Nanobody mutants against a biotin-requiring enzyme

Target, biotin-requiring enzyme (possibly a single domain): MTQVPFPALSRKDPTARGVVATWFVRDGERVEAEQVLAEVQVDKVTVEVPAPTAGVVTLLVEEGAEAAQGDVIATISRNDARPYGA

Starting nanobody, numbered sequentially rather than by an antibody scheme: EVQLVESGGGLVQPGGSLTLSCAASGFKFRIYSMAWYRQAPGKKRELVAGITSFGYTEYADSVKGRFTISRDNAKNSVYLQMNSLRAEDTAVYYCAAQINPYTFDEEKFDYWGQGTLVTVSS

In silico complex, binder last:
């Protein structure tokens, strides 16, 4: 299982909170490596967050919700996206 | 196949300048963070400069004000402009890439080039 953290967009203020502005994928969707999952924002810096691996994504933060830089906002399961073997 | 190919190394006098280039292929360059590392003989490999997919840069204290990292997404390339070179800058310089733009921790880099030698000598 691979974690997808909120990127560190504000190096001058690592405590600044941001938002997950847009999810481009749905919870439980199969994604490919390098597929853009979301746009996130801290202050006025907006950046795309890519999938580091292929697999089934689980979204942990709702669209529009606040998150700290470094918080895990999604996970990707390469072997099993569902409890008990799916 | 992923390739990172460094070029631009060579012999230069103290106070001189060099530009290193790294040409990337085999991955979607635009979404990767890129970095230059260097390793002198008998030393640990160390970060020199990094640049995220969104343009944020980071430099080792020893090179701040002398080196500039940049990228050109249209050419799938990353550059290191090295000015005011010193003997302690002598090392093999490596280009590296990682998909996650969160840190420049060495263990997080997915792909590494073969290196280009920079020698600063009188």
């Amino acid at each position: 299982m691979t974690q997808v953290p909120f990127p560190a967009l504000s190096r001058k203020d690592p405590t600044a909170r941001g938002v997950v502005a847009t999810w481009f994928v749905r919870d439980g969707e199969r994604v490919e490596a390098e597929q853009v999952l979301a746009e996130v924002q801290v202050d006025k810096v907006t950046v795309e967050v890519p999938a580091p691996t292929a697999g089934v994504v689980t979204l942990l933060v709702e669209e529009g919700a606040e998150a700290a830089q470094g918080d895990v906002i999604a996970t990707i399961s390469r072997n099993d996206a569902r409890p008990y073997g799916a | 196949e992923v390739q990172l190919v460094e070029s631009g190394g060579g012999l230069v006098q103290p106070g001189g300048s060099l530009t290193l280039s790294c040409a990337a292929s085999g991955f979607k360059f635009r979404i990767y963070s890129m970095a230059w590392y260097r390793q002198a003989p008998g030393k640990k490999r160390e970060l020199v400069a990094g640049i995220t997919s969104f343009g944020y840069t980071e430099y080792a204290d020893s090179v701040k004000g002398r080196f500039t990292i940049s990228r050109d997404n249209a050419k799938n390339s990353v550059y290191l402009q090295m000015n005011s070179l010193r003997a302690e800058d002598t090392a093999v310089y490596y280009c590296a890439a990682q998909i996650n733009p969160y840190t420049f921790d060495e263990e997080k880099f997915d792909y590494w080039g073969q290196g280009t030698l920079v020698t600063v000598s009188s």

All structures and binding outcomes here are computed predictions, with no experimental measurements behind them.

1. Engineered into the starting design, the first baseline, Y102->I is predicted to loosen binding. The edit replaces an aromatic, hydroxyl-bearing side chain in CDR3 with a smaller branched one. Neither design can be placed reliably on the target, so contacts cannot explain the difference. Y102 is retained.

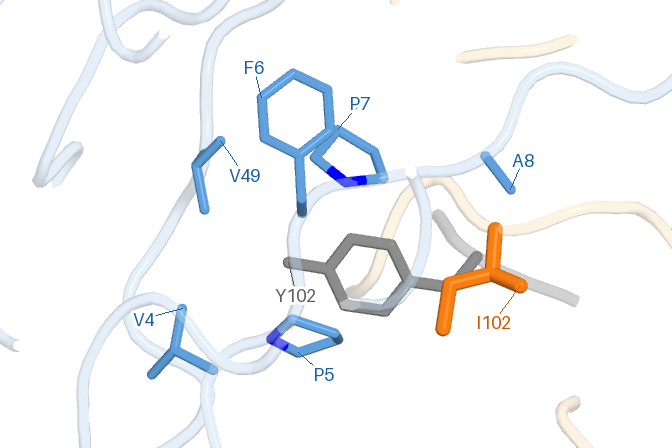
Y102->I, with the old side chain gray, the new one orange, and target residues V4, P5, F6, P7, A8 and V49 blue. Throughout, dashed lines are the polar contacts of just the one model drawn; some don't hold up in repeat predictions, and the text doesn't count them.

2. The CDR1 edit I31->L seems to help predicted binding greatly. The nanobody, previously without a defined placement, now settles with L31 against target E34, V36 and P50. Leucine is the same size as isoleucine but branches farther from the backbone, which may fit this largely nonpolar patch better or ease the loop's conformation. This mutant becomes the baseline.

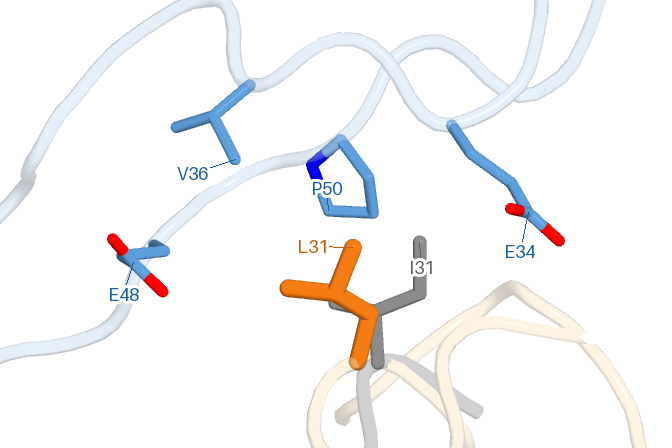
I31->L with target E34, V36, E48 and P50.

3. The mutant carrying F27->R and K28->D is predicted to bind far less tightly than the baseline. Before these CDR1 edits, K28 rests against target E34 and F27 only grazes it; afterwards, no reliable complex emerges. An aspartate beside that glutamate could be repelled, but the loss of the phenylalanine ring may also matter. Neither edit is kept.

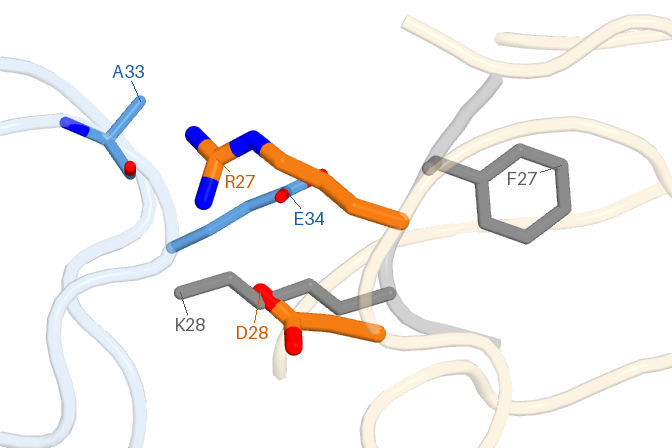
F27->R and K28->D, overlaid on the baseline pose, with target A33 and E34.

4. Introduced into the baseline, Y32->N sharply loosens predicted binding. The CDR1 tyrosine both lies against target E34 and hydrogen-bonds to it, whereas the mutant has no dependable placement. Asparagine can also donate a hydrogen bond, but it is probably too short to do so here and lacks the ring's broad surface. Y32 stays.

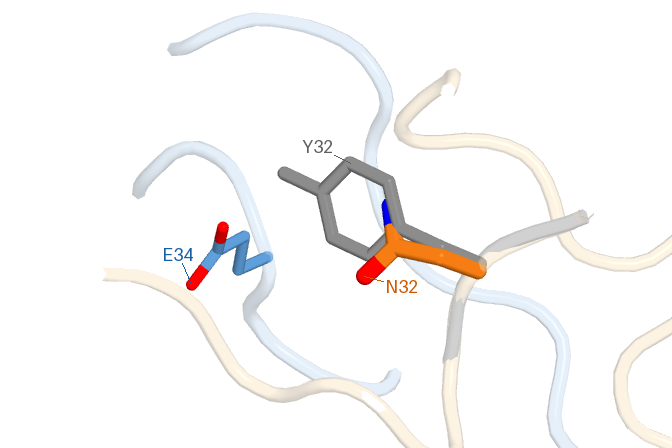
Y32->N, overlaid on the baseline pose, with target E34.

5. The edit Y32->R seems to hurt modelled binding severely. Arginine could in principle replace the tyrosine's hydrogen bond and packing at target E34 with a charge pair, yet the position of the whole nanobody becomes uncertain. Complementary charge alone is apparently a poor substitute for the ring, and the baseline is unchanged.

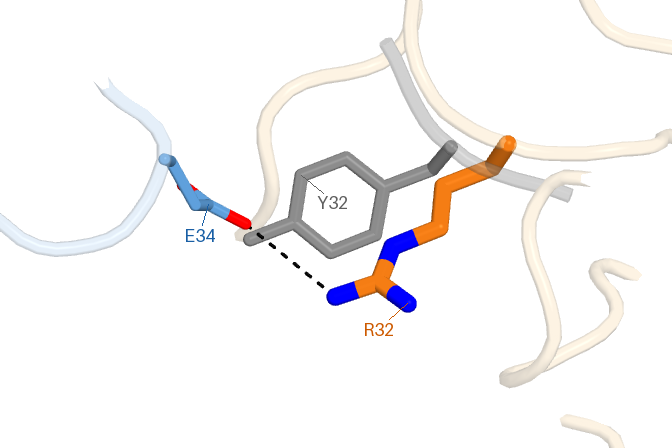
Y32->R with target E34.

6. The mutant combining F27->K in CDR1 with S53->T in CDR2 is expected to bind much less tightly than the baseline. K27 gives up the phenylalanine's marginal contact with target E34, while T53 brushes target V47 just as serine does. Binder L31 shifts from target E34 to E48, and binder E1 gains a backbone hydrogen bond to E34. This suggests a disturbed CDR1, although the two edits cannot be separated. Both are dropped.

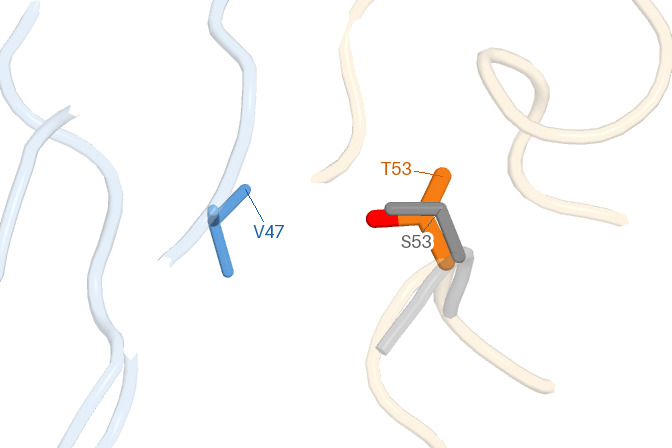
S53->T with target V47.

7. Built into the baseline, E58->Y roughly preserves predicted binding. The CDR2 glutamate forms a salt bridge with target R11, whereas the tyrosine finds no lasting partner. Nearby, binder Y56 gains packing against target L9 and a hydrogen bond to its backbone, which may offset the lost charge pair. With no clear gain, E58 is retained.

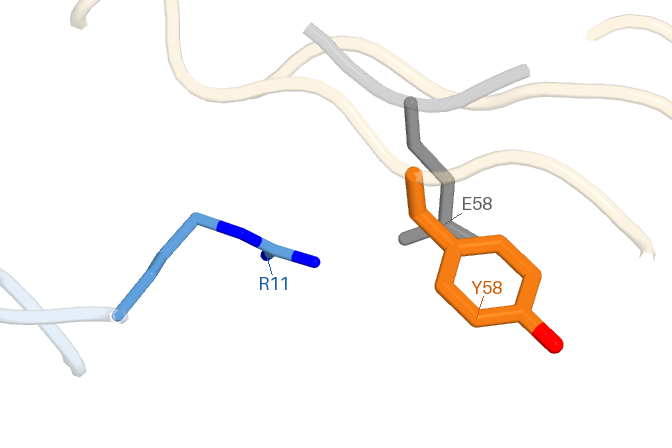
E58->Y with target R11.

8. The paired CDR3 edits N100->I and P101->F seem to help computed binding greatly. N100 has no stable partner, but I100 sits against target V4, P5 and P52, a nonpolar group suited to an aliphatic side chain. Position 101 leaves target P50 to lie against A8 and R11, and forms a main-chain hydrogen bond with the A8 backbone. Removing proline frees an amide NH and relaxes the loop, either of which might permit that bond. Binder Y102 moves from target P5 and P7 to A8 and gains a backbone hydrogen bond to R11. In CDR1, K28 gains one to target E34, while L31 loses target V36. Neither edit can be credited alone, and both enter the baseline.

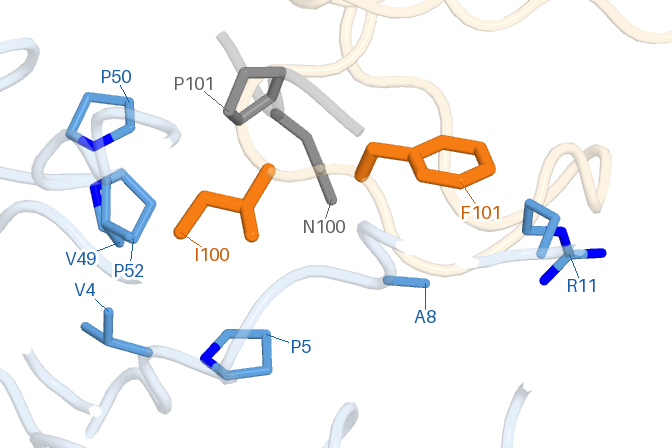
N100->I and P101->F with target V4, P5, A8, R11, V49, P50 and P52.

9. The T103->S mutant is predicted to bind about as tightly as the baseline. Threonine and serine both make only glancing contact with target R11, so the methyl group removed from this CDR3 position probably contributes little to the interface. T103 stays.

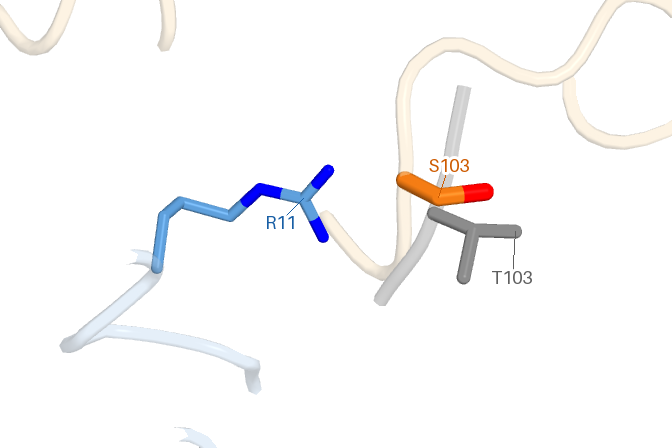
T103->S with target R11.

10. Engineered into the baseline, K28->Y is expected to loosen binding greatly. The lysine lies along target E34 and makes a backbone hydrogen bond to it, while the mutant cannot be positioned with confidence. Losing a flexible, positive side chain beside an acidic residue may be costly, as may fitting a rigid ring there. The edit is not kept.

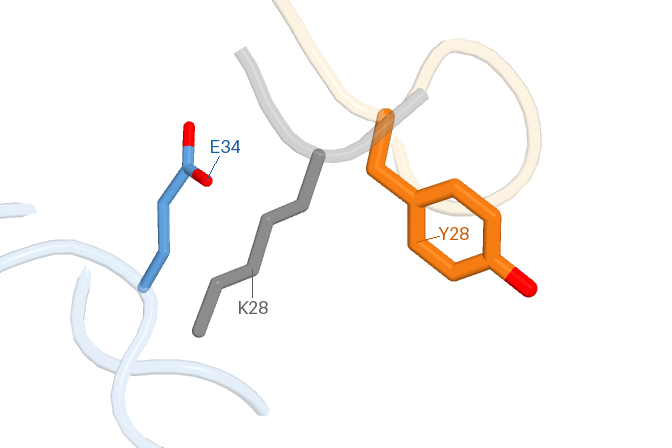
K28->Y with target E34.

11. The edit K28->N seems to hurt predicted binding. Asparagine keeps the backbone hydrogen bond to target E34 but no longer packs against that residue. Binder Y102 also loses its backbone hydrogen bond to target R11, while binder F54 gains contact with target V45. A short, neutral side chain apparently replaces only part of what lysine provides, and K28 stays.

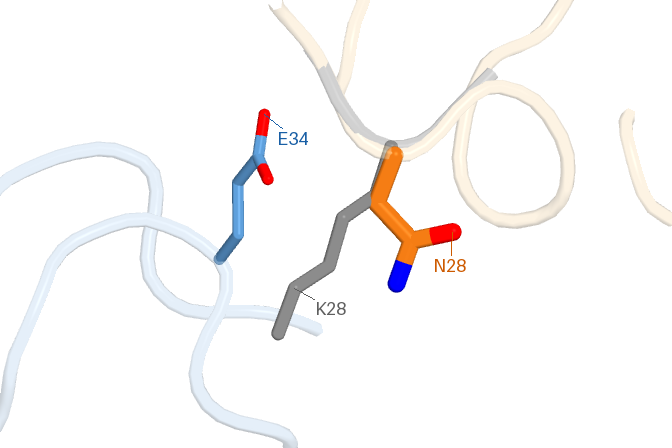
K28->N with target E34.

12. The K28->L mutant is computed to bind far less tightly than the baseline. Leucine retains both the packing and the backbone hydrogen bond at target E34, so local contacts do not explain the drop. The losses appear in CDR3, where F101 leaves target R11, and Y102 loses target A8 and its bond to R11. Every replacement of K28 removes a positive charge near E34, a plausible common cause even though no salt bridge is modelled there. Lysine is retained.

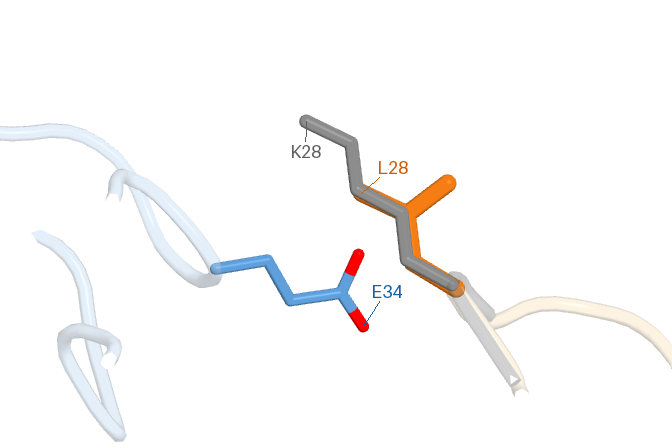
K28->L with target E34.

13. Introduced together into the baseline, L31->W and I100->R sharply loosen predicted binding. L31 originally contacts target E34 and P50, and I100 contacts target V4, P5 and P52; the mutant has no trustworthy binding geometry. Tryptophan may be too large for the first site, and arginine brings charge to the nonpolar second. Either could be responsible, and neither is carried forward.

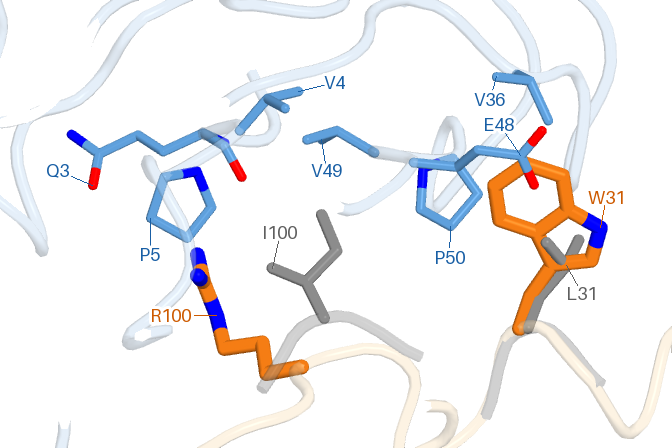
L31->W and I100->R, overlaid on the baseline pose, with target Q3, V4, P5, V36, E48, V49 and P50.

14. The combination of Y32->R and Y102->I seems to matter little for predicted binding. R32 forms a salt bridge with target E34 in place of the tyrosine's hydrogen bond and packing. I102 trades target A8 and G70 for P5 and P7, keeping the backbone hydrogen bond to R11. Binder L31 moves from target E34 to V36 and E48. The even result could reflect two neutral edits or two opposing ones. The baseline is unchanged.

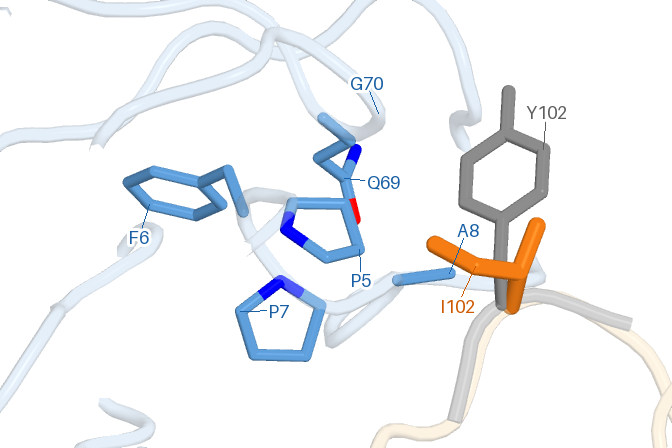
Y102->I with target P5, F6, P7, A8, Q69 and G70.

15. The Y32->L mutant is predicted to bind much less tightly than the baseline. The leucine side chain cannot reproduce the tyrosine's hydrogen bond to target E34 and makes no persistent contact. Binder F27 now rests on E34, but binder L31, I99 and F101 lose packing against target E34, P50 and R11, respectively. Y32 may therefore help seat both CDR1 and CDR3, and it is retained.

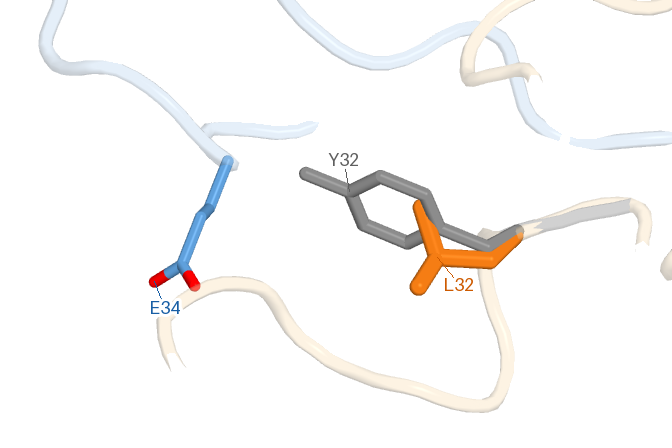
Y32->L with target E34.

16. Built alone into the present baseline, Y32->R greatly loosens modelled binding. Arginine both packs against target E34 and forms a salt bridge with it, and binder F54 gains target V45. However, binder L31 loses E34 and binder Y102 loses target A8. The edit is dropped. Mutant 14 differs from this one only by Y102->I, which implies that isoleucine compensates in the R32 background despite its predicted cost in the starting design.

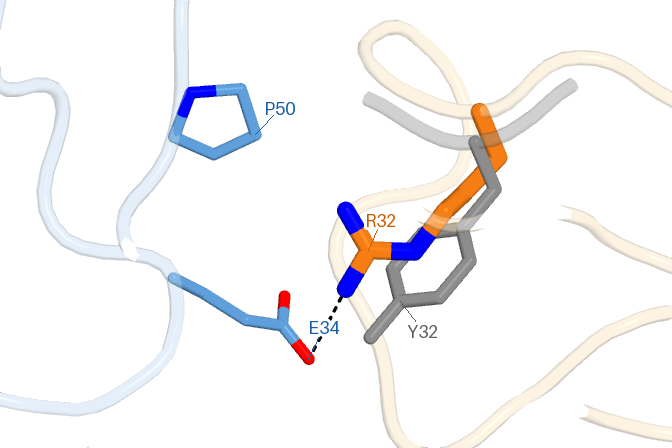
Y32->R with target E34 and P50.

17. The edit Y102->T seems to help predicted binding. Threonine keeps the backbone hydrogen bond to target R11 and lies against P5 instead of A8 and G70. Like isoleucine in mutant 14, it is compact and beta-branched, a shape that may suit this proline-rich stretch of the target. Mutant 1 suggests that any such preference depends on the surrounding loops. This mutant becomes the baseline.

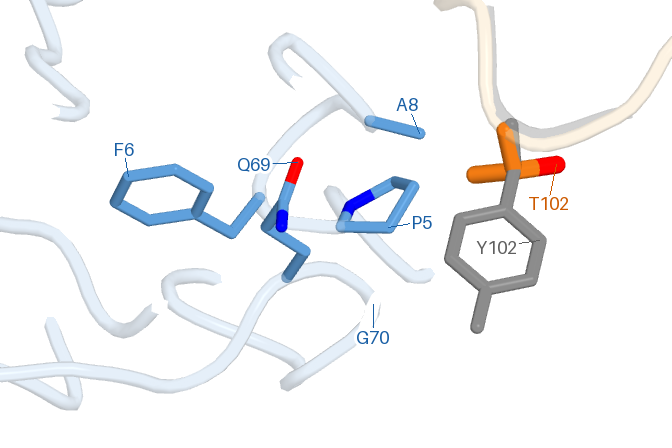
Y102->T with target P5, F6, A8, Q69 and G70.

18. The I99->Y mutant is expected to bind far less tightly than the baseline. In CDR3, I99 sits against target P50 and P52, whereas the tyrosine mutant yields no reliable arrangement. The two proline rings probably accommodate a compact aliphatic group better than a long aromatic one with a polar tip. I99 stays.

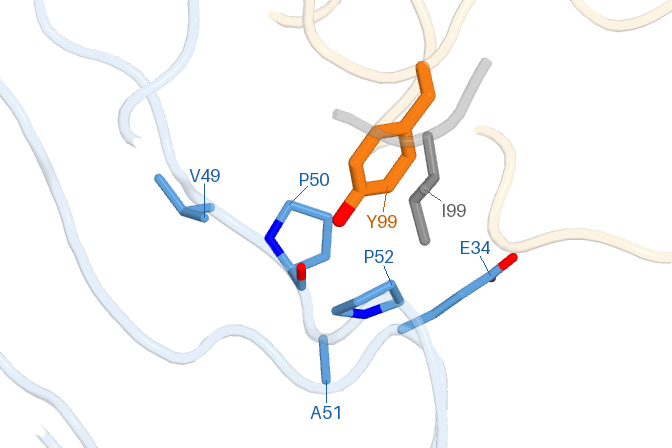
I99->Y, overlaid on the baseline pose, with target E34, V49, P50, A51 and P52.

The best design overall is mutant 17, which carries I31->L, N100->I, P101->F and Y102->T. Its interface is modelled with confidence, and its predicted binding is far better than that of the starting nanobody.

Final sequence: EVQLVESGGGLVQPGGSLTLSCAASGFKFRLYSMAWYRQAPGKKRELVAGITSFGYTEYADSVKGRFTISRDNAKNSVYLQMNSLRAEDTAVYYCAAQIIFTTFDEEKFDYWGQGTLVTVSS

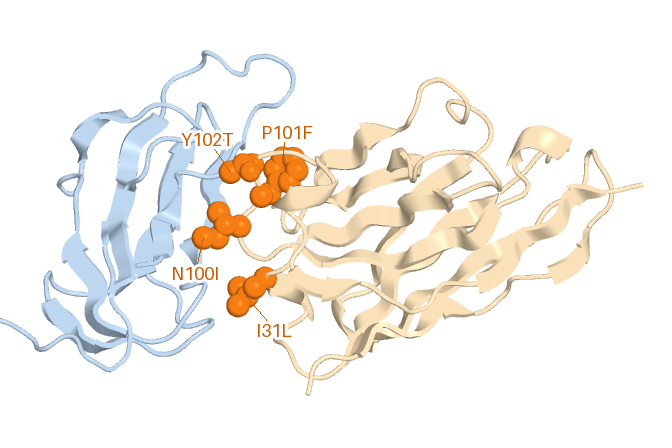
The final complex, with the target pale blue, the binder pale orange and side chains that differ from the start as orange spheres.

Against this target, the predictions favor a CDR3 that covers exposed prolines with compact, largely nonpolar side chains. Binder I99 meets target P50 and P52, and I100 spans target V4, P5, P7, P50 and P52. Binder F101, tested only alongside I100, lies against target A8 and R11, while the small, branched T102 rests on target P5. Backbone hydrogen bonds from F101 to A8 and from T102 to R11 accompany this packing.

In CDR1, the favored residues gather around target E34: lysine at 28, leucine at 31, which also reaches target P50, and a hydrogen-bonding tyrosine at 32. Binder R30 adds a salt bridge to target E48. In CDR2, F54 covers target L9 and V47, while Y56 and E58 engage target R11. Binder R30, F54 and Y56 are untested, and positions 58 and 103 each tolerate the one replacement tried.

The predictions disfavor replacing binder K28 or Y32 alone, even with an arginine at 32 that pairs with target E34, and they disfavor tyrosine at 99. The paired edits that remove F27, or that put bulk at 31 and charge at 100, also fare poorly. Overall, they favor a close nonpolar fit with the backbone hydrogen bonds intact over added charge or size.